# Designing a nanobody against a CENP-V/GFA domain-containing protein

The target is a CENP-V/GFA domain-containing protein from Gammaproteobacteria.

Target sequence, possibly one domain of the protein: MDTDTRYPLKGSCNCGDIRYEVTAPFVAQIACHCMQCQKHTQSAFSLVGALRAGDFTITAGTPAKWTKTADSGNRIDCYFCARCGNRIYHHNPQQPQLIRLKLGTLEDNRVINPAMHIWTECKQPWYQIPEGVPSYPQQPPAKS

Starting nanobody, numbered sequentially along the chain: EVQLVESGGGLVQAGGSLRLSCVASGITFDDVLMAWYRQPPGNERDWVATIHKKRPEYADSVKGRFTVSRDNAKNTLYLQMNSLEPEDTATYYCWDFLYDIWGQGTLVTVSS

Predicted starting complex, target first:
Amino acid sequence: MDTDTRYPLKGSCNCGDIRYEVTAPFVAQIACHCMQCQKHTQSAFSLVGALRAGDFTITAGTPAKWTKTADSGNRIDCYFCARCGNRIYHHNPQQPQLIRLKLGTLEDNRVINPAMHIWTECKQPWYQIPEGVPSYPQQPPAKS
Amino acid sequence: EVQLVESGGGLVQAGGSLRLSCVASGITFDDVLMAWYRQPPGNERDWVATIHKKRPEYADSVKGRFTVSRDNAKNTLYLQMNSLEPEDTATYYCWDFLYDIWGQGTLVTVSS
């Protein structure tokens, strides 16, 4: 419940070298089941929090970066801890105002509550999406 | 069909003002994140301003001169541009984060 949440939210990589704060509610929290998300999390899905860049601050350390080209042609900077390998966030330089935080790096996991599941056509069969949570086989379609 | 349509562009002298509008059809804003971008001639599209709920954010180049706002009842996003400079010349686009859709753009030309 965003109104009960105390800010800043704090997070870090596993070894603690990279630390950050989040100072306002996420724009969206999403569970992505695509195969690349499964690979980079080594789990059933990635938990991503979209937030405004102005609400995200690295408070210690300097993440390393590698850059991928998405199928859309967008260049995506993927930030991670060079010491322990933990992914922290992704950033599209053409959308500099937005950060896509890897929610599993938050210290308080009780704030993690994805509003939707996407790419569920790749979902691992053992996992059940909670009832009432929107899910989409791929990206969400536009709605009226 | 979901569409965003920008308007309000035109020719203005340096130091002048313009107000851009972006009208959405086929969607309801519901305080989702919306943004303005601009594409100067011969350059890539640059972020200008964002609004999420009632919280605006601006690129450094426009802070203090531009104001983003929204009217959810009219499904309209606004960009008030004051103290315009020739470097503000660009095609201005609105963008909706949730649906990842863009308008067709409206041209702003600032003459010296």

All structures and binding effects described here are computed predictions, and none is a laboratory measurement.

## Candidate 1

Q: What does F97->I, in the binder's CDR3, do to the starting design?

A: It is expected to hurt. Binder F97 lies against a hydrophobic patch formed by target V27, A28, A50 and L98, while isoleucine reaches only the last two. The binder's own L98 gains contact with target M116, but the smaller, branched side chain probably covers the patch less well than the flat ring. The starting design remains the current lead.

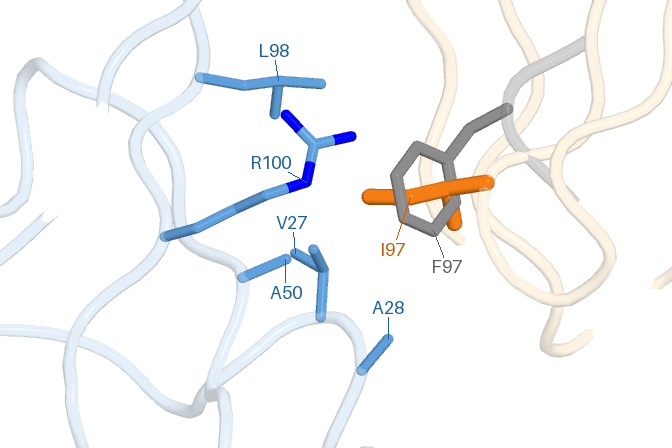
F97->I beside target V27, A28, A50 and L98, with the old side chain in gray, the new one in orange and target residues in blue. In every panel, a dashed line is a polar contact in that particular model; the text goes by what most predictions agree on, which may be fewer bonds.

## Candidate 2

Q: How does the binder fare with H52->Y in CDR2?

A: This mutation is expected to hurt and is dropped. Histidine and tyrosine both rest against target V27, so the larger ring finds no new partner. The contacts do not explain why it does worse.

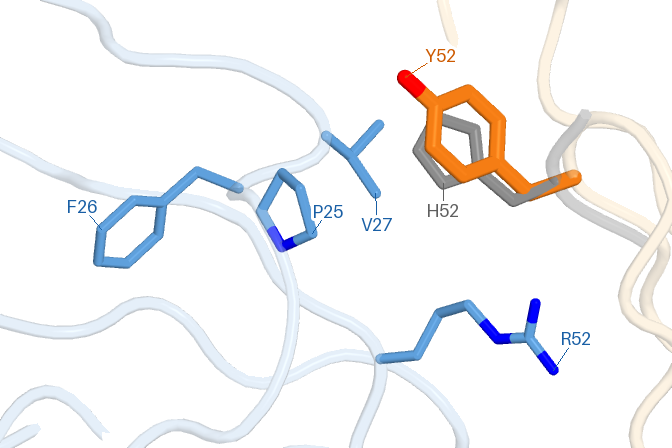
H52->Y near target P25, F26, V27 and R52.

## Candidate 3

Q: What follows from Y99->E in the binder's CDR3?

A: The change is expected to hurt badly, so Y99 stays. The tyrosine only grazes target P141, A142 and K143, yet with glutamate the binder can no longer be placed reliably. Despite the nearby lysine, this proline-rich loop may suit a ring better than a carboxylate that prefers water.

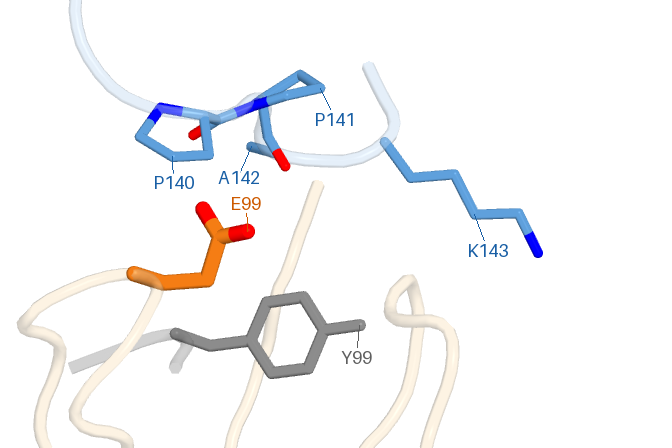
Y99->E alongside target P140, P141, A142 and K143.

## Candidate 4

Q: How does G26->L/L33->I/E57->Q, spanning the binder's CDR1 and CDR2, compare with the current lead?

A: The set is expected to hurt greatly and is discarded. In the lead, binder G26 brushes target K143, binder L33 meets target V27, and binder E57 forms a salt bridge with target R52. The variant has no dependable modelled position. Neutral glutamine cannot keep that charge pair, a plausible cost, but the three mutations cannot be judged separately.

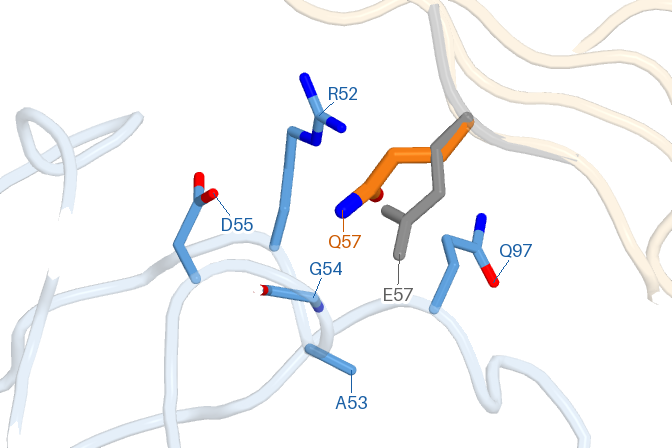
E57->Q near target R52, D55 and Q97, with the variant laid onto the earlier design's pose.

## Candidate 5

Q: What is the effect of G26->S alone, in the binder's CDR1?

A: It is expected to make little difference, and the current lead stands. Glycine has only a glancing contact with target K143, and serine has no consistent partner. The position appears to contribute little to the interface.

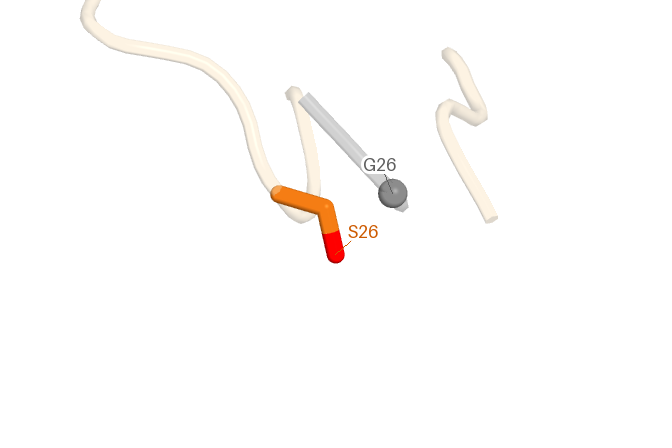
G26->S, with no target residue close enough to be drawn.

## Candidate 6

Q: What happens with T50->Q/R55->K/Y99->W, across the binder's CDR2 and CDR3?

A: Together these are expected to hurt severely, and none is kept. In the lead, binder T50 hydrogen-bonds to target Q97, binder R55 contacts target R52 and forms a salt bridge with target D55, and binder Y99 skims the target's P141 to K143 loop. Lysine preserves the charge but has fewer hydrogen-bonding options than arginine, while the other mutations add bulk. The variant's placement is too uncertain to show which matters.

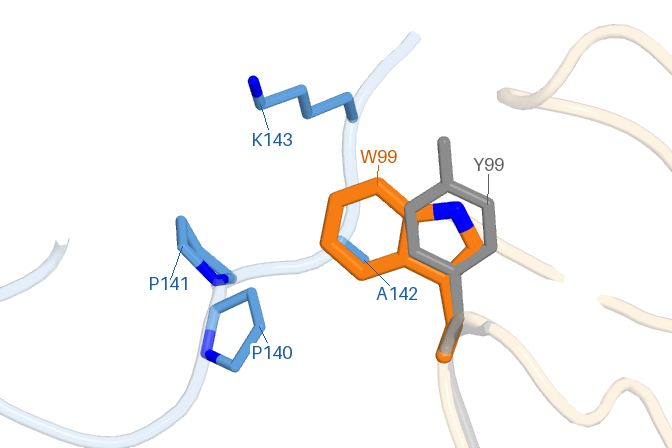
Y99->W near target P140 to K143, with the variant superimposed on the earlier design's pose.

## Candidate 7

Q: What about T50->E/E57->Y/Y99->W, in the same two binder loops?

A: This combination is also expected to hurt a great deal, leaving the lead unchanged. It alters the hydrogen-bond partner of target Q97, removes the acid paired with target R52 and enlarges the ring beside target P141. No trustworthy complex emerges. Y99->W is shared with candidate 6, but both also change binder T50, so tryptophan cannot be singled out.

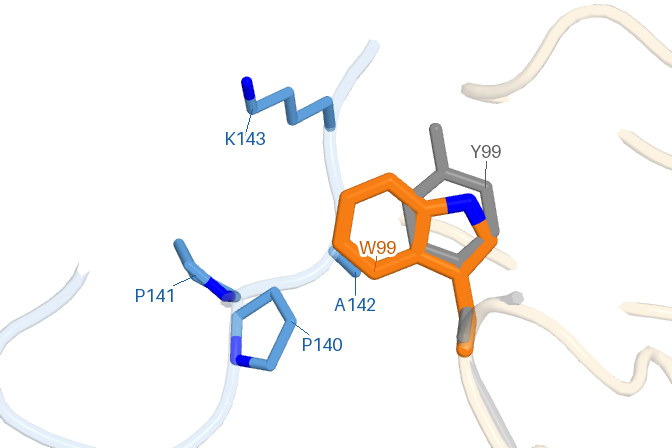
Y99->W beside target P140 to K143, shown by overlaying the variant on the earlier design's pose.

## Candidate 8

Q: What does E57->D, in the binder's CDR2, do on its own?

A: It is expected to help greatly, and this design becomes the current lead. Aspartate, shorter by one methylene, keeps the salt bridge with target R52 while giving up glutamate's packing against it. In CDR3, binder L98 now meets target M116, and binder Y99 settles against target P140 and P141. One reading is that the shorter acid holds the charge pair while letting the binder sit more snugly elsewhere.

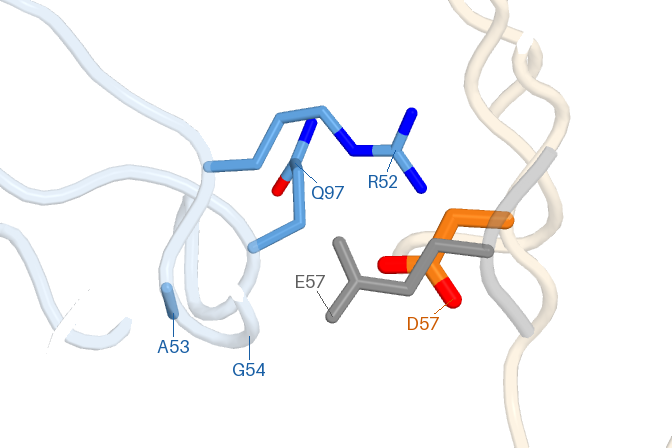
E57->D with target R52, A53, G54 and Q97.

## Candidate 9

Q: With D57 in place, how does the binder respond to L33->Y/M34->L/H52->Y in CDR1 and CDR2?

A: The trio is expected to hurt sharply and is set aside. In the lead, binder L33 and H52 both touch target V27, while binder M34 has no lasting target contact. The variant cannot be positioned with confidence. Two tyrosines might crowd the same valine, and H52->Y was already unfavorable alone, but this candidate does not isolate a cause.

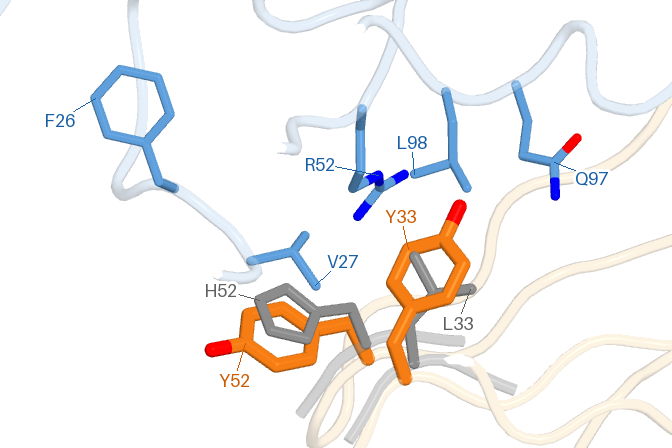
L33->Y/H52->Y around target F26, V27, R52 and L98.

## Candidate 10

Q: What comes of L33->M/A35->Y/T50->N, again in the binder's CDR1 and CDR2?

A: These mutations are expected to hurt heavily, so the lead is retained. Binder L33 normally contacts target V27, while binder A35 lies at the edge of target Q97 and binder T50 hydrogen-bonds to it. A bulky tyrosine and a different polar partner could disturb the space around that glutamine, although there is no reliable structure to confirm it.

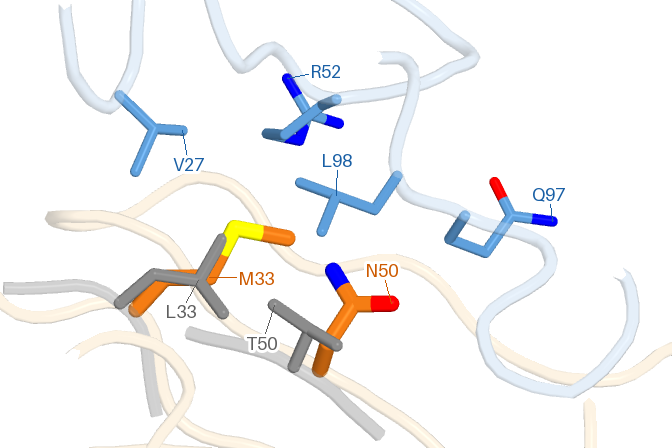
L33->M/T50->N near target V27, R52, Q97 and L98.

## Candidate 11

Q: How does H52->Y alone behave in a binder that carries D57?

A: Once more it is expected to hurt, and histidine stays. Either ring contacts target V27. Packing appears between binder T50 and target Q97 and between binder I101 and target A142, but binder V2 loses its packing with target A142, as does binder Y99 with target P141. The larger ring may shift the binder enough to unsettle distant contacts.

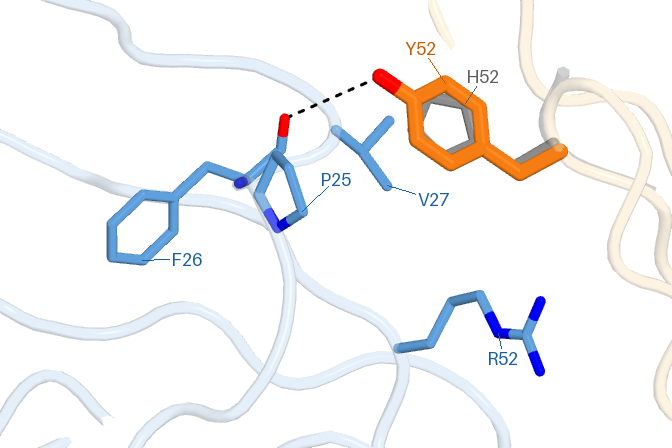
H52->Y with target P25, F26, V27 and R52.

## Candidate 12

Q: What is the result of L33->Y/M34->L/L98->K, in the binder's CDR1 and CDR3?

A: The set is expected to help, and all three mutations join D57 in the current lead. Binder Y33 keeps the contact with target V27 and also reaches target L98. Binder K98 retains target M116 and adds P140, plausibly through its long aliphatic stem. Binder position 34 still has no regular partner on the target.

Elsewhere, binder Y37 gains a hydrogen bond to the backbone of target Q94, binder I101 meets target A142, and binder F97 trades target V27 for I30. The hydrogen bond from binder T50 to target Q97 is lost, as is the backbone hydrogen bond between binder R55 and target R52. Broader packing may outweigh these losses, but the credit belongs to the set as a whole.

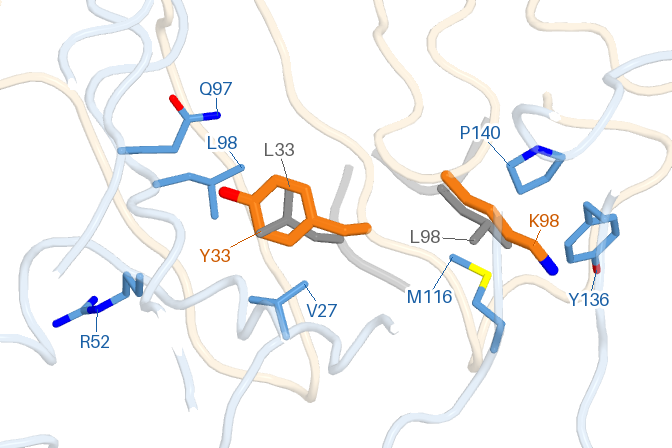
L33->Y/L98->K among target V27, L98, M116 and P140.

## Candidate 13

Q: What does H52->Y do now that the binder has Y33, L34 and K98?

A: Here it is expected to hurt strongly, and it is rejected. Tyrosine stays against target V27 and even adds a hydrogen bond to its backbone. However, binder F97 loses target I30 and binder K98 loses target P140. A new local bond apparently fails to repay a poorer fit in CDR3.

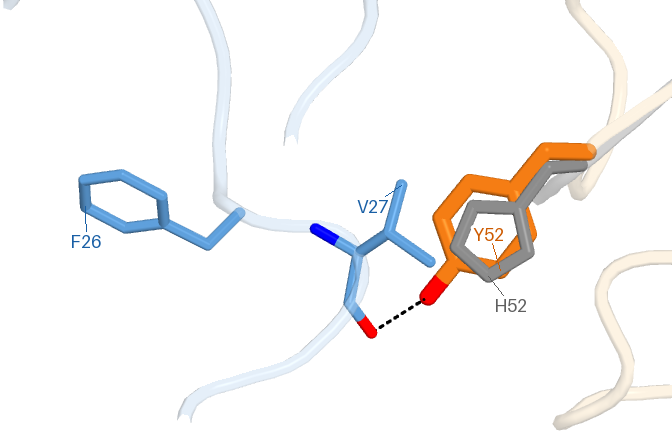
H52->Y next to target F26 and V27.

## Candidate 14

Q: How does R55->L/K98->L/Y99->I, in the binder's CDR2 and CDR3, affect the lead?

A: It is expected to hurt by a wide margin and is not adopted. Binder L55 escapes the like-charge pairing with target R52 but forfeits the salt bridge to target D55. Binder L98 keeps only target M116, and binder I99 keeps only target P141, where tyrosine also covered P140 and A142.

Binder F97 regains target V27, but binder V2 releases target A142 and binder Y37 loses its bond to target Q94. The lost charge pair and a looser hold on the target's C-terminal loop could both contribute.

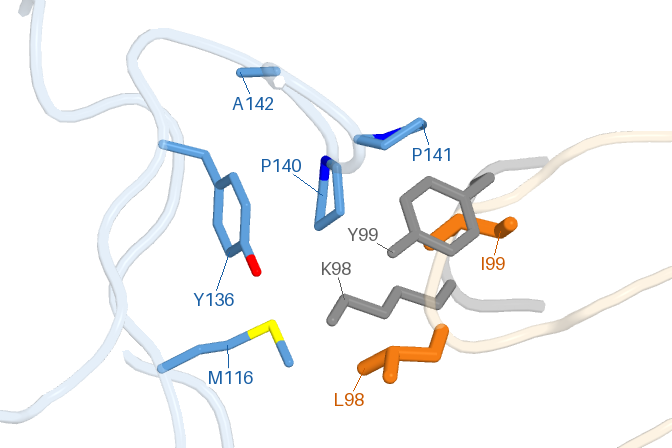
K98->L/Y99->I beside target M116, P140, P141 and A142.

## Candidate 15

Q: What is predicted for H52->Y/F97->Y/K98->L, in those same binder loops?

A: This group is expected to hurt substantially, so the lead holds. It repeats the unfavorable tyrosine beside target V27, brings a hydroxyl to the ring facing target I30, A50 and L98, and removes the lysine that reaches target P140. Burying an unpaired hydroxyl is generally costly, but with no dependable binding mode that is only one possible cause.

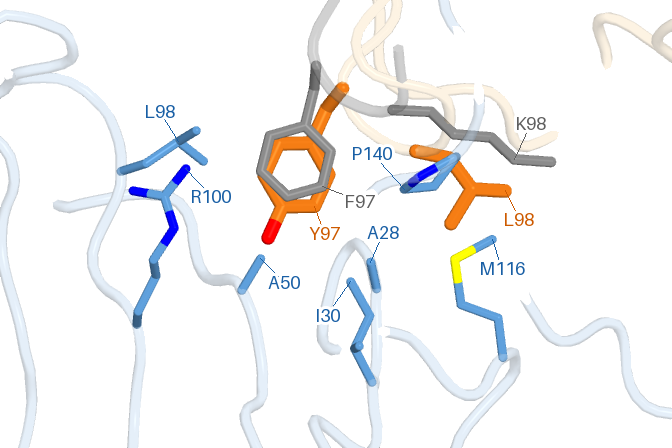
F97->Y/K98->L near target I30, A50, L98, M116 and P140.

## Candidate 16

Q: How does the single mutation F97->W, in the binder's CDR3, turn out?

A: Tryptophan is expected to hurt badly, and F97 is kept. Phenylalanine nestles against target I30, A50 and L98, whereas the variant finds no convincing position. Since isoleucine was also unfavorable, the patch seems to select for size and shape as well as hydrophobicity.

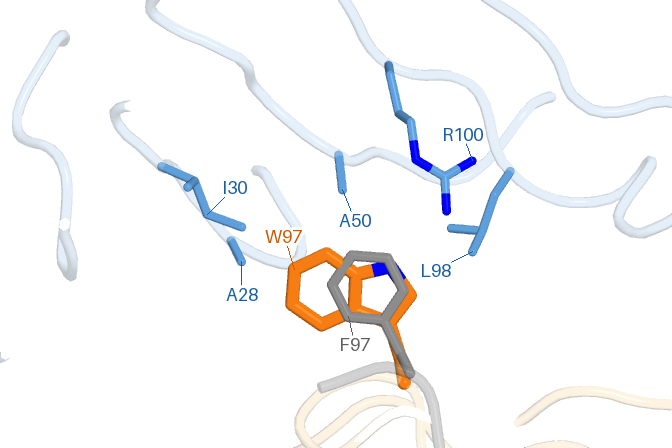
F97->W facing target A28, I30, A50, L98 and R100.

## Candidate 17

Q: What does D57->G do in the binder's CDR2?

A: It is expected to hurt greatly, so aspartate remains. Glycine loses the salt bridge and nearly all contact with target R52, and binder Y37 loses its bond to the backbone of target Q94. Binder R55 recovers its backbone hydrogen bond with target R52 and binder F97 regains target V27, without making up the difference. Read with candidate 8, this suggests that shortening pays only while the negative charge survives, though glycine's flexibility may also matter.

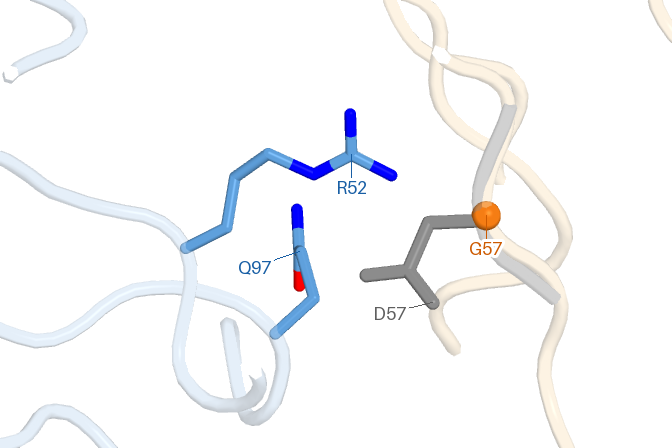
D57->G with target R52 and Q97.

## What this target wants from a binder

The best design overall is candidate 12. It carries L33->Y/M34->L/E57->D/L98->K, which together are expected to help greatly relative to the start, and its interface is predicted with confidence.

Final sequence: EVQLVESGGGLVQAGGSLRLSCVASGITFDDVYLAWYRQPPGNERDWVATIHKKRPDYADSVKGRFTVSRDNAKNTLYLQMNSLEPEDTATYYCWDFKYDIWGQGTLVTVSS

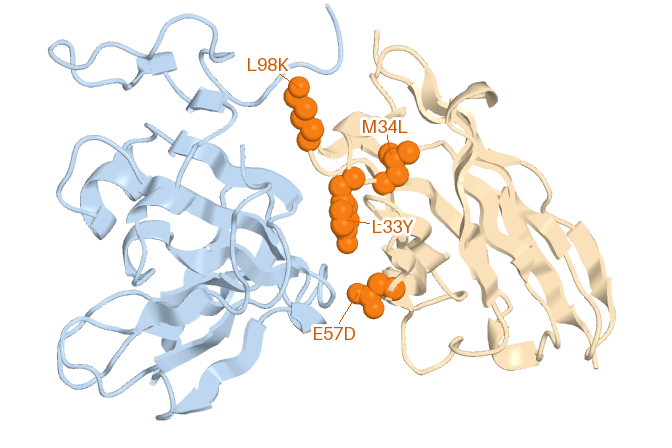
The whole final complex, with the target in pale blue, the binder in pale orange and the side chains that differ from the start as orange spheres.

The predictions favor a short acid at binder position 57, paired with target R52, which is the clearest gain from one mutation. They also favor phenylalanine at binder position 97, on the hydrophobic strand surface of target I30, A50 and L98, and histidine at binder position 52 beside target V27.

Along the target's C-terminal loop, the modelled interface relies on the ring of binder Y99, supported by binder E1, V2 and I101. The aromatic Y33 and long-chained K98 extend the binder's packing, though they are favored only as a set with L34. Binder R55 supplies a positive partner for target D55, but is never varied alone. Binder Y37, E44, W47 and W95 engage target Q94 to L98 through hydrogen bonds and aromatic packing, and their importance is inferred from contacts only.

In the binder, the predictions argue against tyrosine at 52, isoleucine or tryptophan at 97, glutamate at 99 and removing the charge at 57. They favor mutations that preserve the fit of the whole interface, since a new contact in one loop can come with losses in another.